# A nanobody against a RidA family protein

The target, a RidA family protein from Alphaproteobacteria: MHRKIRPAELRTNPNYSHGIEVAPGNRFLAVAGQTGQRPDGSVPDGIAAQADLAWANVLTVLRETGMGPEHIVHYTSYIVSGVDTGPYDEARLRHLGAARPASTKIIVAGLARPELLCEVQAFAAAPVGTEEPVV

The starting nanobody, numbered sequentially rather than by an antibody scheme: EVQLVESGGGLVQAGGSLRLFCAASGFPLDFYDVAWLRQAPGKRREWVALISTGGSTQYADSVKDRFTISRDNAKNTVSLQMNSLKPEDTAIYFCARASKFRANLWGQGTQVTVSS

Structure prediction before any mutation:
Amino acid sequence: MHRKIRPAELRTNPNYSHGIEVAPGNRFLAVAGQTGQRPDGSVPDGIAAQADLAWANVLTVLRETGMGPEHIVHYTSYIVSGVDTGPYDEARLRHLGAARPASTKIIVAGLARPELLCEVQAFAAAPVGTEEPVV
Amino acid sequence: EVQLVESGGGLVQAGGSLRLFCAASGFPLDFYDVAWLRQAPGKRREWVALISTGGSTQYADSVKDRFTISRDNAKNTVSLQMNSLKPEDTAIYFCARASKFRANLWGQGTQVTVSS
């Protein structure tokens, strides 16, 4: 696992680490911003459904490379101004499980499409050579 | 912490049944393929079954029609129902989190012993 950095000099927050240190010998994955879009481009109503789908899309990209939420180093949350952040926070914690990466949360005026309420971008890393064939 | 834990192993007579469970903690299991593998003493580890994120299932020929893999997303578990057990099914059974037939997280295993 990557080293979690939580200096005693900084305010403790149980929802994230102040840093995540990645050692040499890791492969890196940049996860493009994921929104609450389905594969056909449709967008569900409301922040709860959109946040659930945005985080599911992040996990889908991780899964493609044999990674899980424990491999996330840093993610940035973009939430449209005026949106209730509570359901977003619930979806995030559910998908992260026990993972506590470094985190940035930003309130924005809008996203690329007016119906989008949130977006998540992430960076992940995993040790090379740790996957094994099952067949 | 992120882990898989197998349970449900034990001693059973040939022709009997067992149900194995794979419980995930620290991550949502329904976002991953899950495989069962087994390793008999002195043998290489062999694939047994896989269930995809979409629910499709695949089985090794040696267990087809006798074993059924299923998931319970509400409990964050996958199970393996093993019917018509044979002495050749004796092994340590492992579950694994996988993607594209490659495992990236393993449980510690549960022993299944089938007596004749």

Nothing here was measured: every structure and outcome came from a computational prediction.

## CDR1 and CDR3

We began with F31D/N104D, which ranked far worse than the starting design. The nanobody's F31, in CDR1, had rested against the target's A56, L59 and H95, while N104, in CDR3, had hydrogen-bonded to the backbone of target G66. The mutant had no reliable pose. Putting a charge on that largely nonpolar patch was plausibly costly, though either swap could have been responsible.

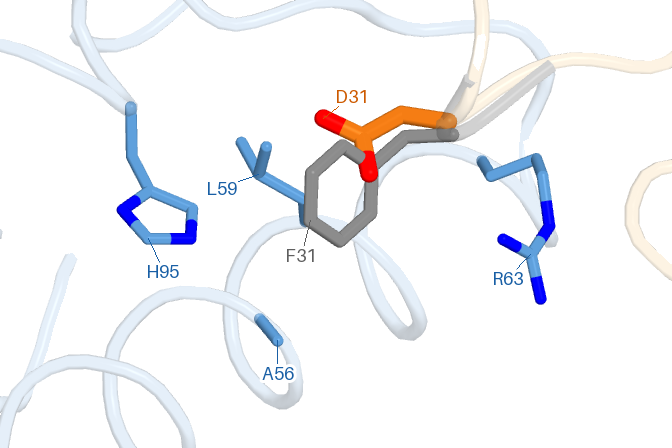
F31D overlaid on the earlier pose near target A56, L59, R63 and H95, with the old side chain gray, the new one orange and target residues blue. Each close-up shows one of several predicted models, with close polar atoms joined by dashes; the text follows the consensus of the predictions, so the two can differ.

With P28T/S99R/F101Y, predicted affinity decreased sharply, and the model could not place the nanobody with confidence. In CDR1, P28 had only grazed the target. In CDR3, S99 had hydrogen-bonded to the backbone of target R63, and F101 had lain against target V134 and V135. A long, positive side chain beside R63 may have been hard to accommodate.

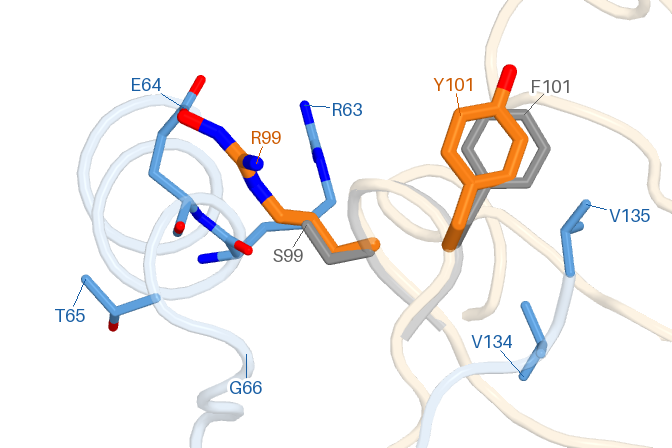
F101Y and S99R with target R63, E64, G66, V134 and V135.

P28N/N104T underperformed badly in silico, also without a dependable pose. Threonine is shorter than asparagine and may have missed the backbone of target G66, while replacing the proline may have loosened CDR1.

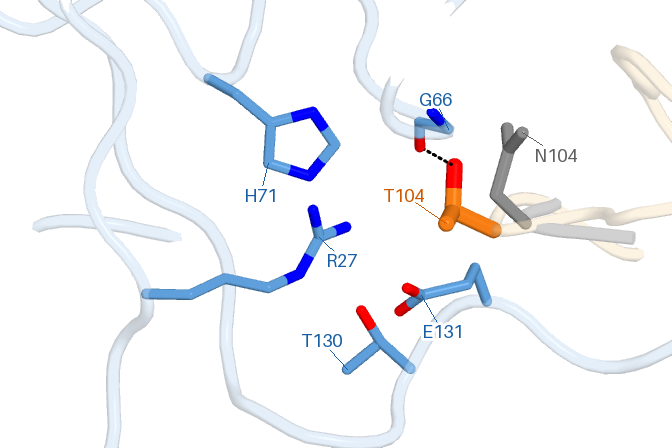
N104T with target G66, H71, T130 and E131.

Next came Q58L/K100N, which ranked better and became the working design. Position 58, in CDR2, had no lasting contact with the target before or after. In CDR3, K100 had formed a salt bridge with target E64, which the shorter, neutral asparagine hardly reached. The nanobody's T53 also lost its packing on target R63, F101 its packing on V134, and N104 its hydrogen bond to G66. The contacts did not explain the gain, but that salt bridge was evidently dispensable.

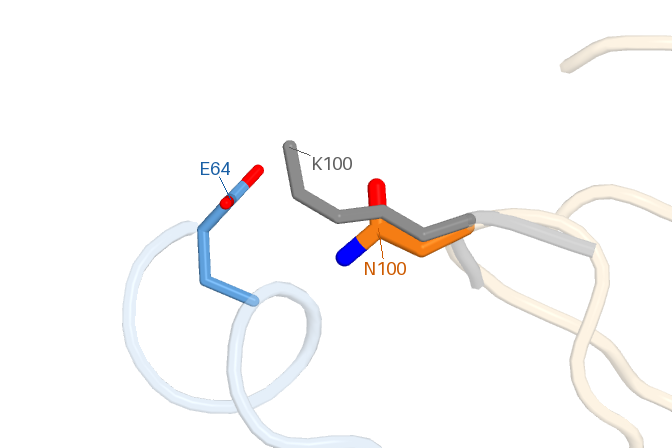
K100N beside target E64.

G26K/R97V brought a large decrease in predicted affinity and left the pose uncertain. G26, in CDR1, had shared a backbone hydrogen bond with target A98, and R97, in CDR3, had a salt bridge with target E70. Valine cannot supply that charge, and lysine may have resisted a backbone shape that comes easily to glycine.

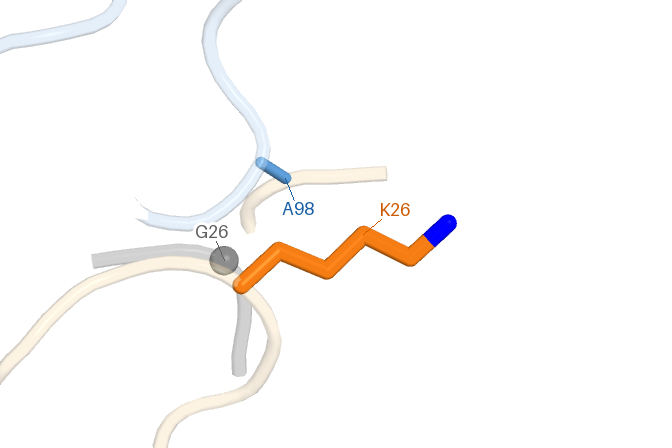
G26K overlaid on the earlier pose near target A98.

## CDR3 and the target's tail

T57A/F101W outperformed the working design in silico and replaced it. Position 57, in CDR2, made no steady contact in either form. At 101, tryptophan kept the backbone hydrogen bond to V134, in the target's C-terminal tail, and packed on both V134 and V135, where phenylalanine had by then packed only on V135. The broader ring probably covered the valines better, although T57A may have contributed indirectly.

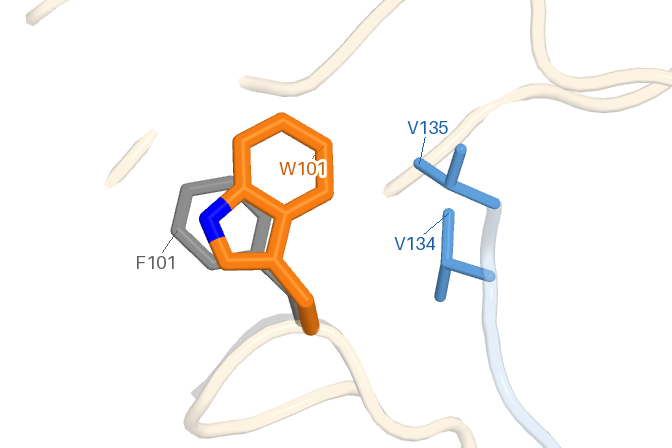
F101W with target V134 and V135.

S99D/N104G ranked far worse, and no trustworthy pose emerged. Aspartate lacks the hydroxyl that serine could offer the backbone of target R63, and it brought a negative charge near target E64. Glycine, meanwhile, removed the side chain that had rested on target G66. Either could have mattered.

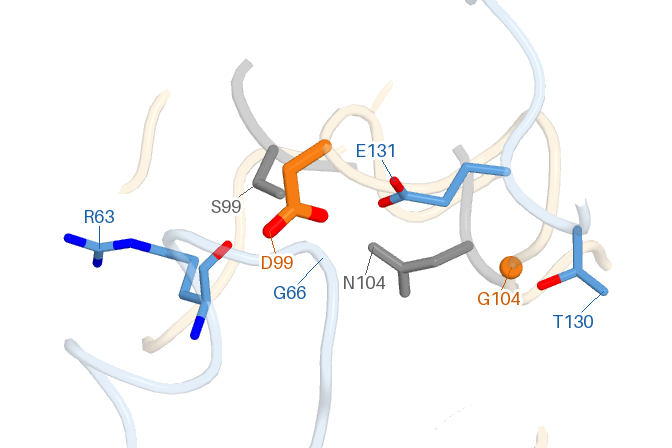
S99D and N104G overlaid on the earlier pose near target R63, G66, T130 and E131.

Predicted affinity also decreased steeply with W101N/R102Y. The nanobody's W101 had covered the tail's valines, and R102 had held target E131 through packing, a salt bridge and a hydrogen bond to its backbone. The mutant had no convincing pose, perhaps because it gave up a hydrophobic surface and a complementary charge together.

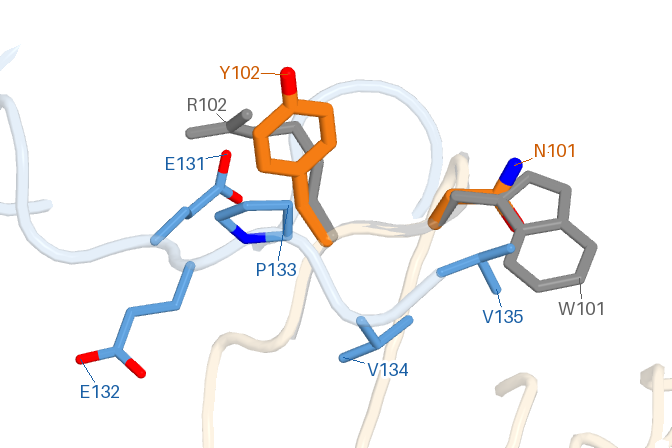
R102Y and W101N with the target's tail from E131 to V135.

## CDR1 and the target's helices

The CDR1 mutant P28L/F31Y/Y32F ranked better and became the working design. Proline at 28 had by now settled against target L59 and H95; leucine lay on R94 and H95 instead. Y31 kept the ring's packing on target A56, L59 and H95, and traded a backbone hydrogen bond to R63 for a hydrogen bond to H95. F32 gave up tyrosine's bond to the backbone of target M67, but added G68 and P69 to its packing on R63. Over in CDR3, N100 gained a hydrogen bond to the backbone of target E64. A closer fit seemed likely, though no single swap could take the credit.

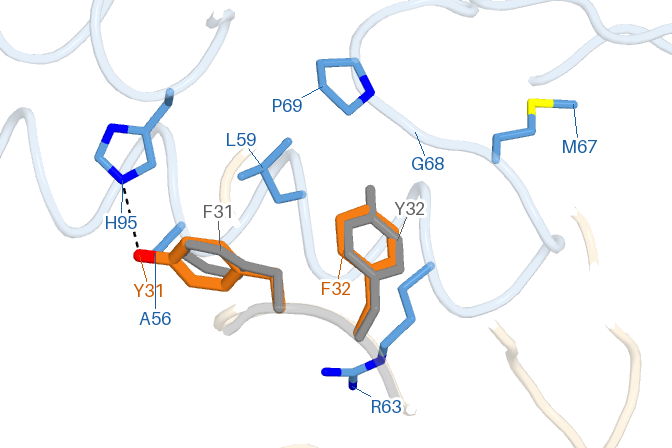
F31Y and Y32F with target A56, L59, R63, M67, G68, P69 and H95.

Y31V/A103L underperformed by a wide margin in silico, with no settled pose. Valine had neither the ring that covered target A56 and L59 nor a hydroxyl for H95. In CDR3, A103 had paired backbone to backbone with target E132, and a bulkier leucine may have crowded that pairing.

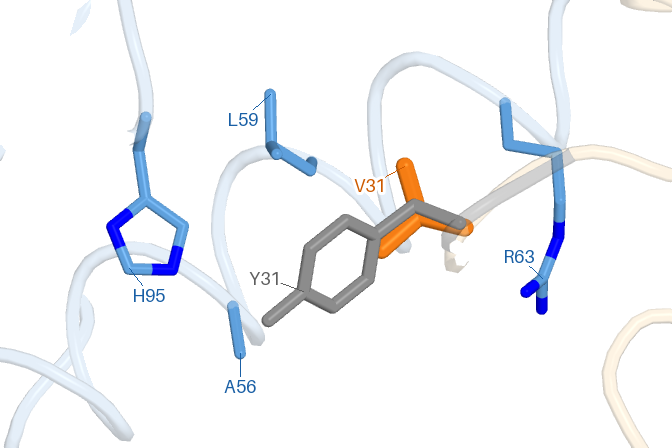
Y31V overlaid on the earlier pose near target A56, L59, R63 and H95.

## Around the target's E64 and E70

For R97F/N104D, predicted affinity decreased greatly and the pose became unreliable. Phenylalanine could not replace the nanobody's salt bridge to target E70. Aspartate at 104, beside target G66, also added negative charge facing an already acidic surface.

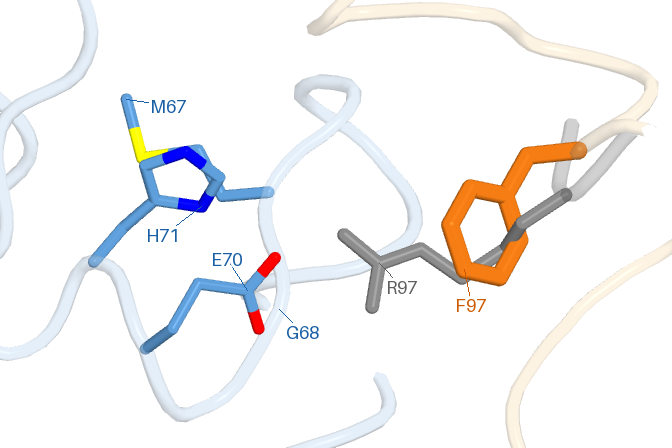
R97F overlaid on the earlier pose near target M67, G68, E70 and H71.

F27Y/R97K/N100V ranked far worse, again without a credible pose. The nanobody's F27 had packed on target P69, R97 had paired with E70, and N100 had bonded to the backbone of E64. Lysine kept the positive charge, so arginine's reach and shape may have mattered too. But the added hydroxyl at 27 or the lost amide at 100 could equally have been the cause.

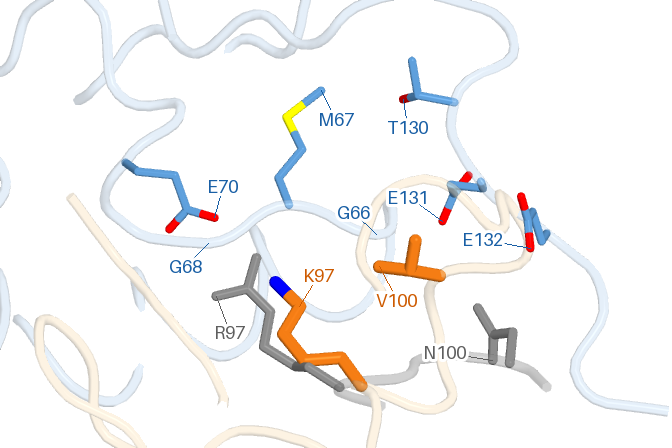
R97K and N100V overlaid on the earlier pose near target G66, G68, E70 and E131.

L28P/N100Y heavily underperformed the working design in silico. Here we did have a pose to read. The restored proline touched target H95 but lost leucine's contact with R94. Y100 packed on target E64 and hydrogen-bonded to it, in place of asparagine's bond to the backbone. These modest changes did not clearly account for so large a drop.

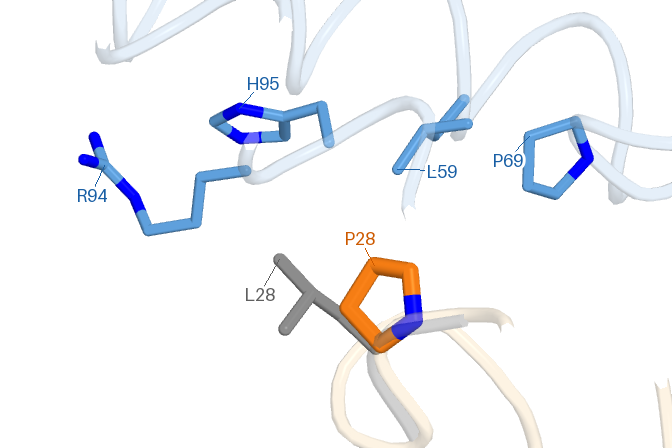
L28P with target L59, P69, R94 and H95.

R97N/S99Q/A103R sharply decreased predicted affinity, leaving the nanobody's placement in doubt. The mutant removed the charge facing target E70 and enlarged two small residues that had bonded to the backbones of target R63 and E132. Lost attraction and crowding were both plausible.

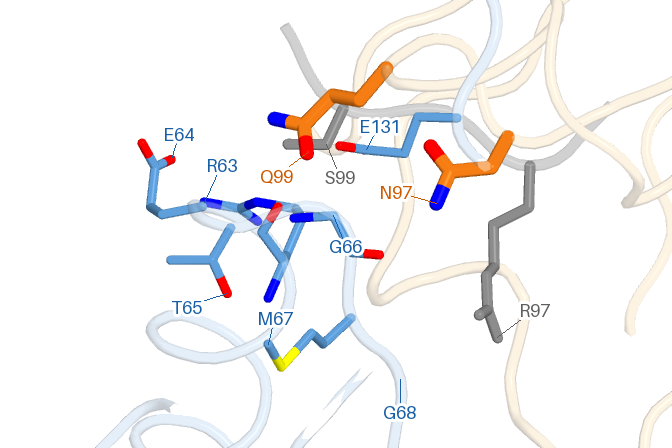
S99Q and R97N overlaid on the earlier pose near target R63, E64, G66 and G68.

R97Y/W101F ranked far worse, and the model found no secure pose. Phenylalanine offered the target's valines less surface than tryptophan, but it had supported a pose in earlier designs. Suspicion therefore fell more on the loss of the salt bridge to target E70.

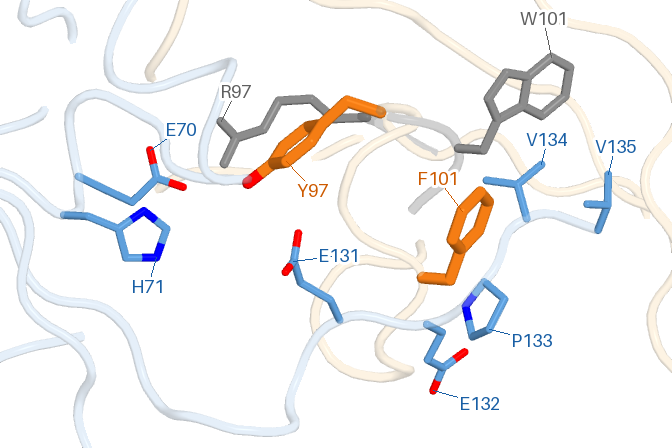
W101F and R97Y overlaid on the earlier pose near target E70, H71, V134 and V135.

## Around the target's R63

With F32Y/S99V, predicted affinity decreased a great deal. Y32 stayed on target R63 and regained its bond to the backbone of M67, but no longer packed on G68 and P69. V99 packed on target R63 and G66, without serine's hydrogen bond. Elsewhere, the nanobody's N104 regained its bond to target G66, but L28 lost R94, T53 lost its renewed contact with R63, and N100 lost its bond to E64.

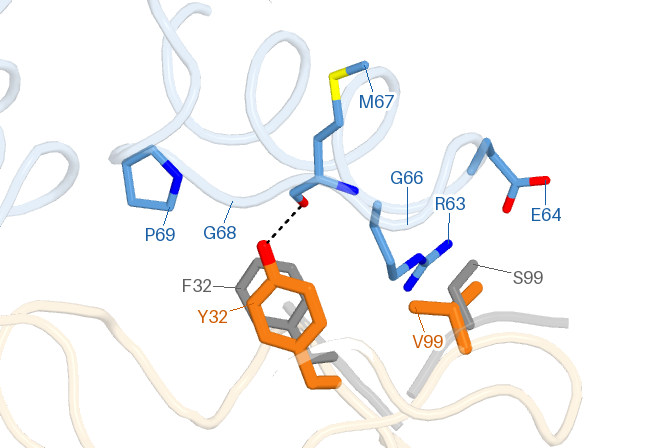
F32Y and S99V with target R63, G66, M67, G68 and P69.

S99V/W101L also underperformed severely in silico. L101 kept the backbone bond and packing on target V134 but let go of V135. V99 again exchanged a hydrogen bond for packing on target G66, and the nanobody's T53 and N100 lost the same contacts as before. N104 bonded to G66 but no longer packed on it. Seeing this pattern twice suggested that valine disturbed the fit around R63, though it was never tried alone.

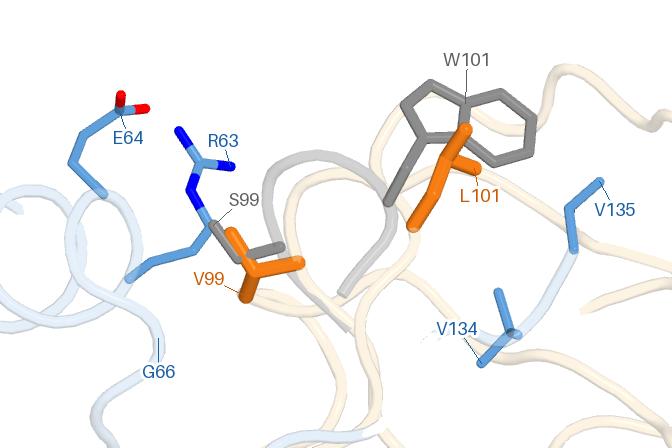
W101L and S99V with target R63, E64, G66, V134 and V135.

## What the target wants

The best design carried P28L/F31Y/Y32F/T57A/Q58L/K100N/F101W. It ranked far better than the start, with a confidently predicted interface.

Its sequence: EVQLVESGGGLVQAGGSLRLFCAASGFLLDYFDVAWLRQAPGKRREWVALISTGGSALYADSVKDRFTISRDNAKNTVSLQMNSLKPEDTAIYFCARASNWRANLWGQGTQVTVSS

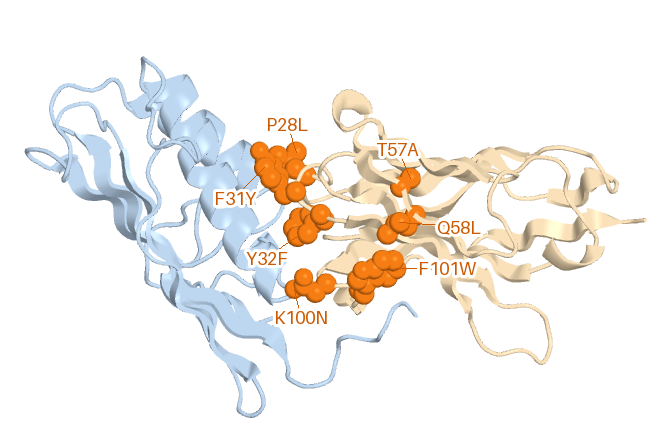
The final complex, with the target pale blue, the nanobody pale orange and side chains that differ from the start as orange spheres.

Because the swaps always came in groups, the preference at any one position remained an inference. In CDR1, the predictions favored hydrophobic and aromatic side chains: F27 on target P69, L28 on R94 and H95, Y31 on A56, L59 and H95, and F32 on R63, G68 and P69. Beside them, G26 bonded to the backbone of target A98.

In CDR3, they favored arginines at 97 and 102 for target E70 and E131, a small hydroxyl at 99 for the backbone of R63, and neutral amides at 100 and 104 beside E64 and G66. The target's tail was best served by a broad ring at 101 over V134 and V135 and a small residue at 103, with backbone pairing at both. The nanobody's framework helped hold that tail, with L37 and W47 against the valines and R45 and W106 at E132.

The predictions argued against replacing R97, even with lysine, removing the ring at 31, enlarging 99 or 103, shrinking 101, or putting aspartate at 99 or 104.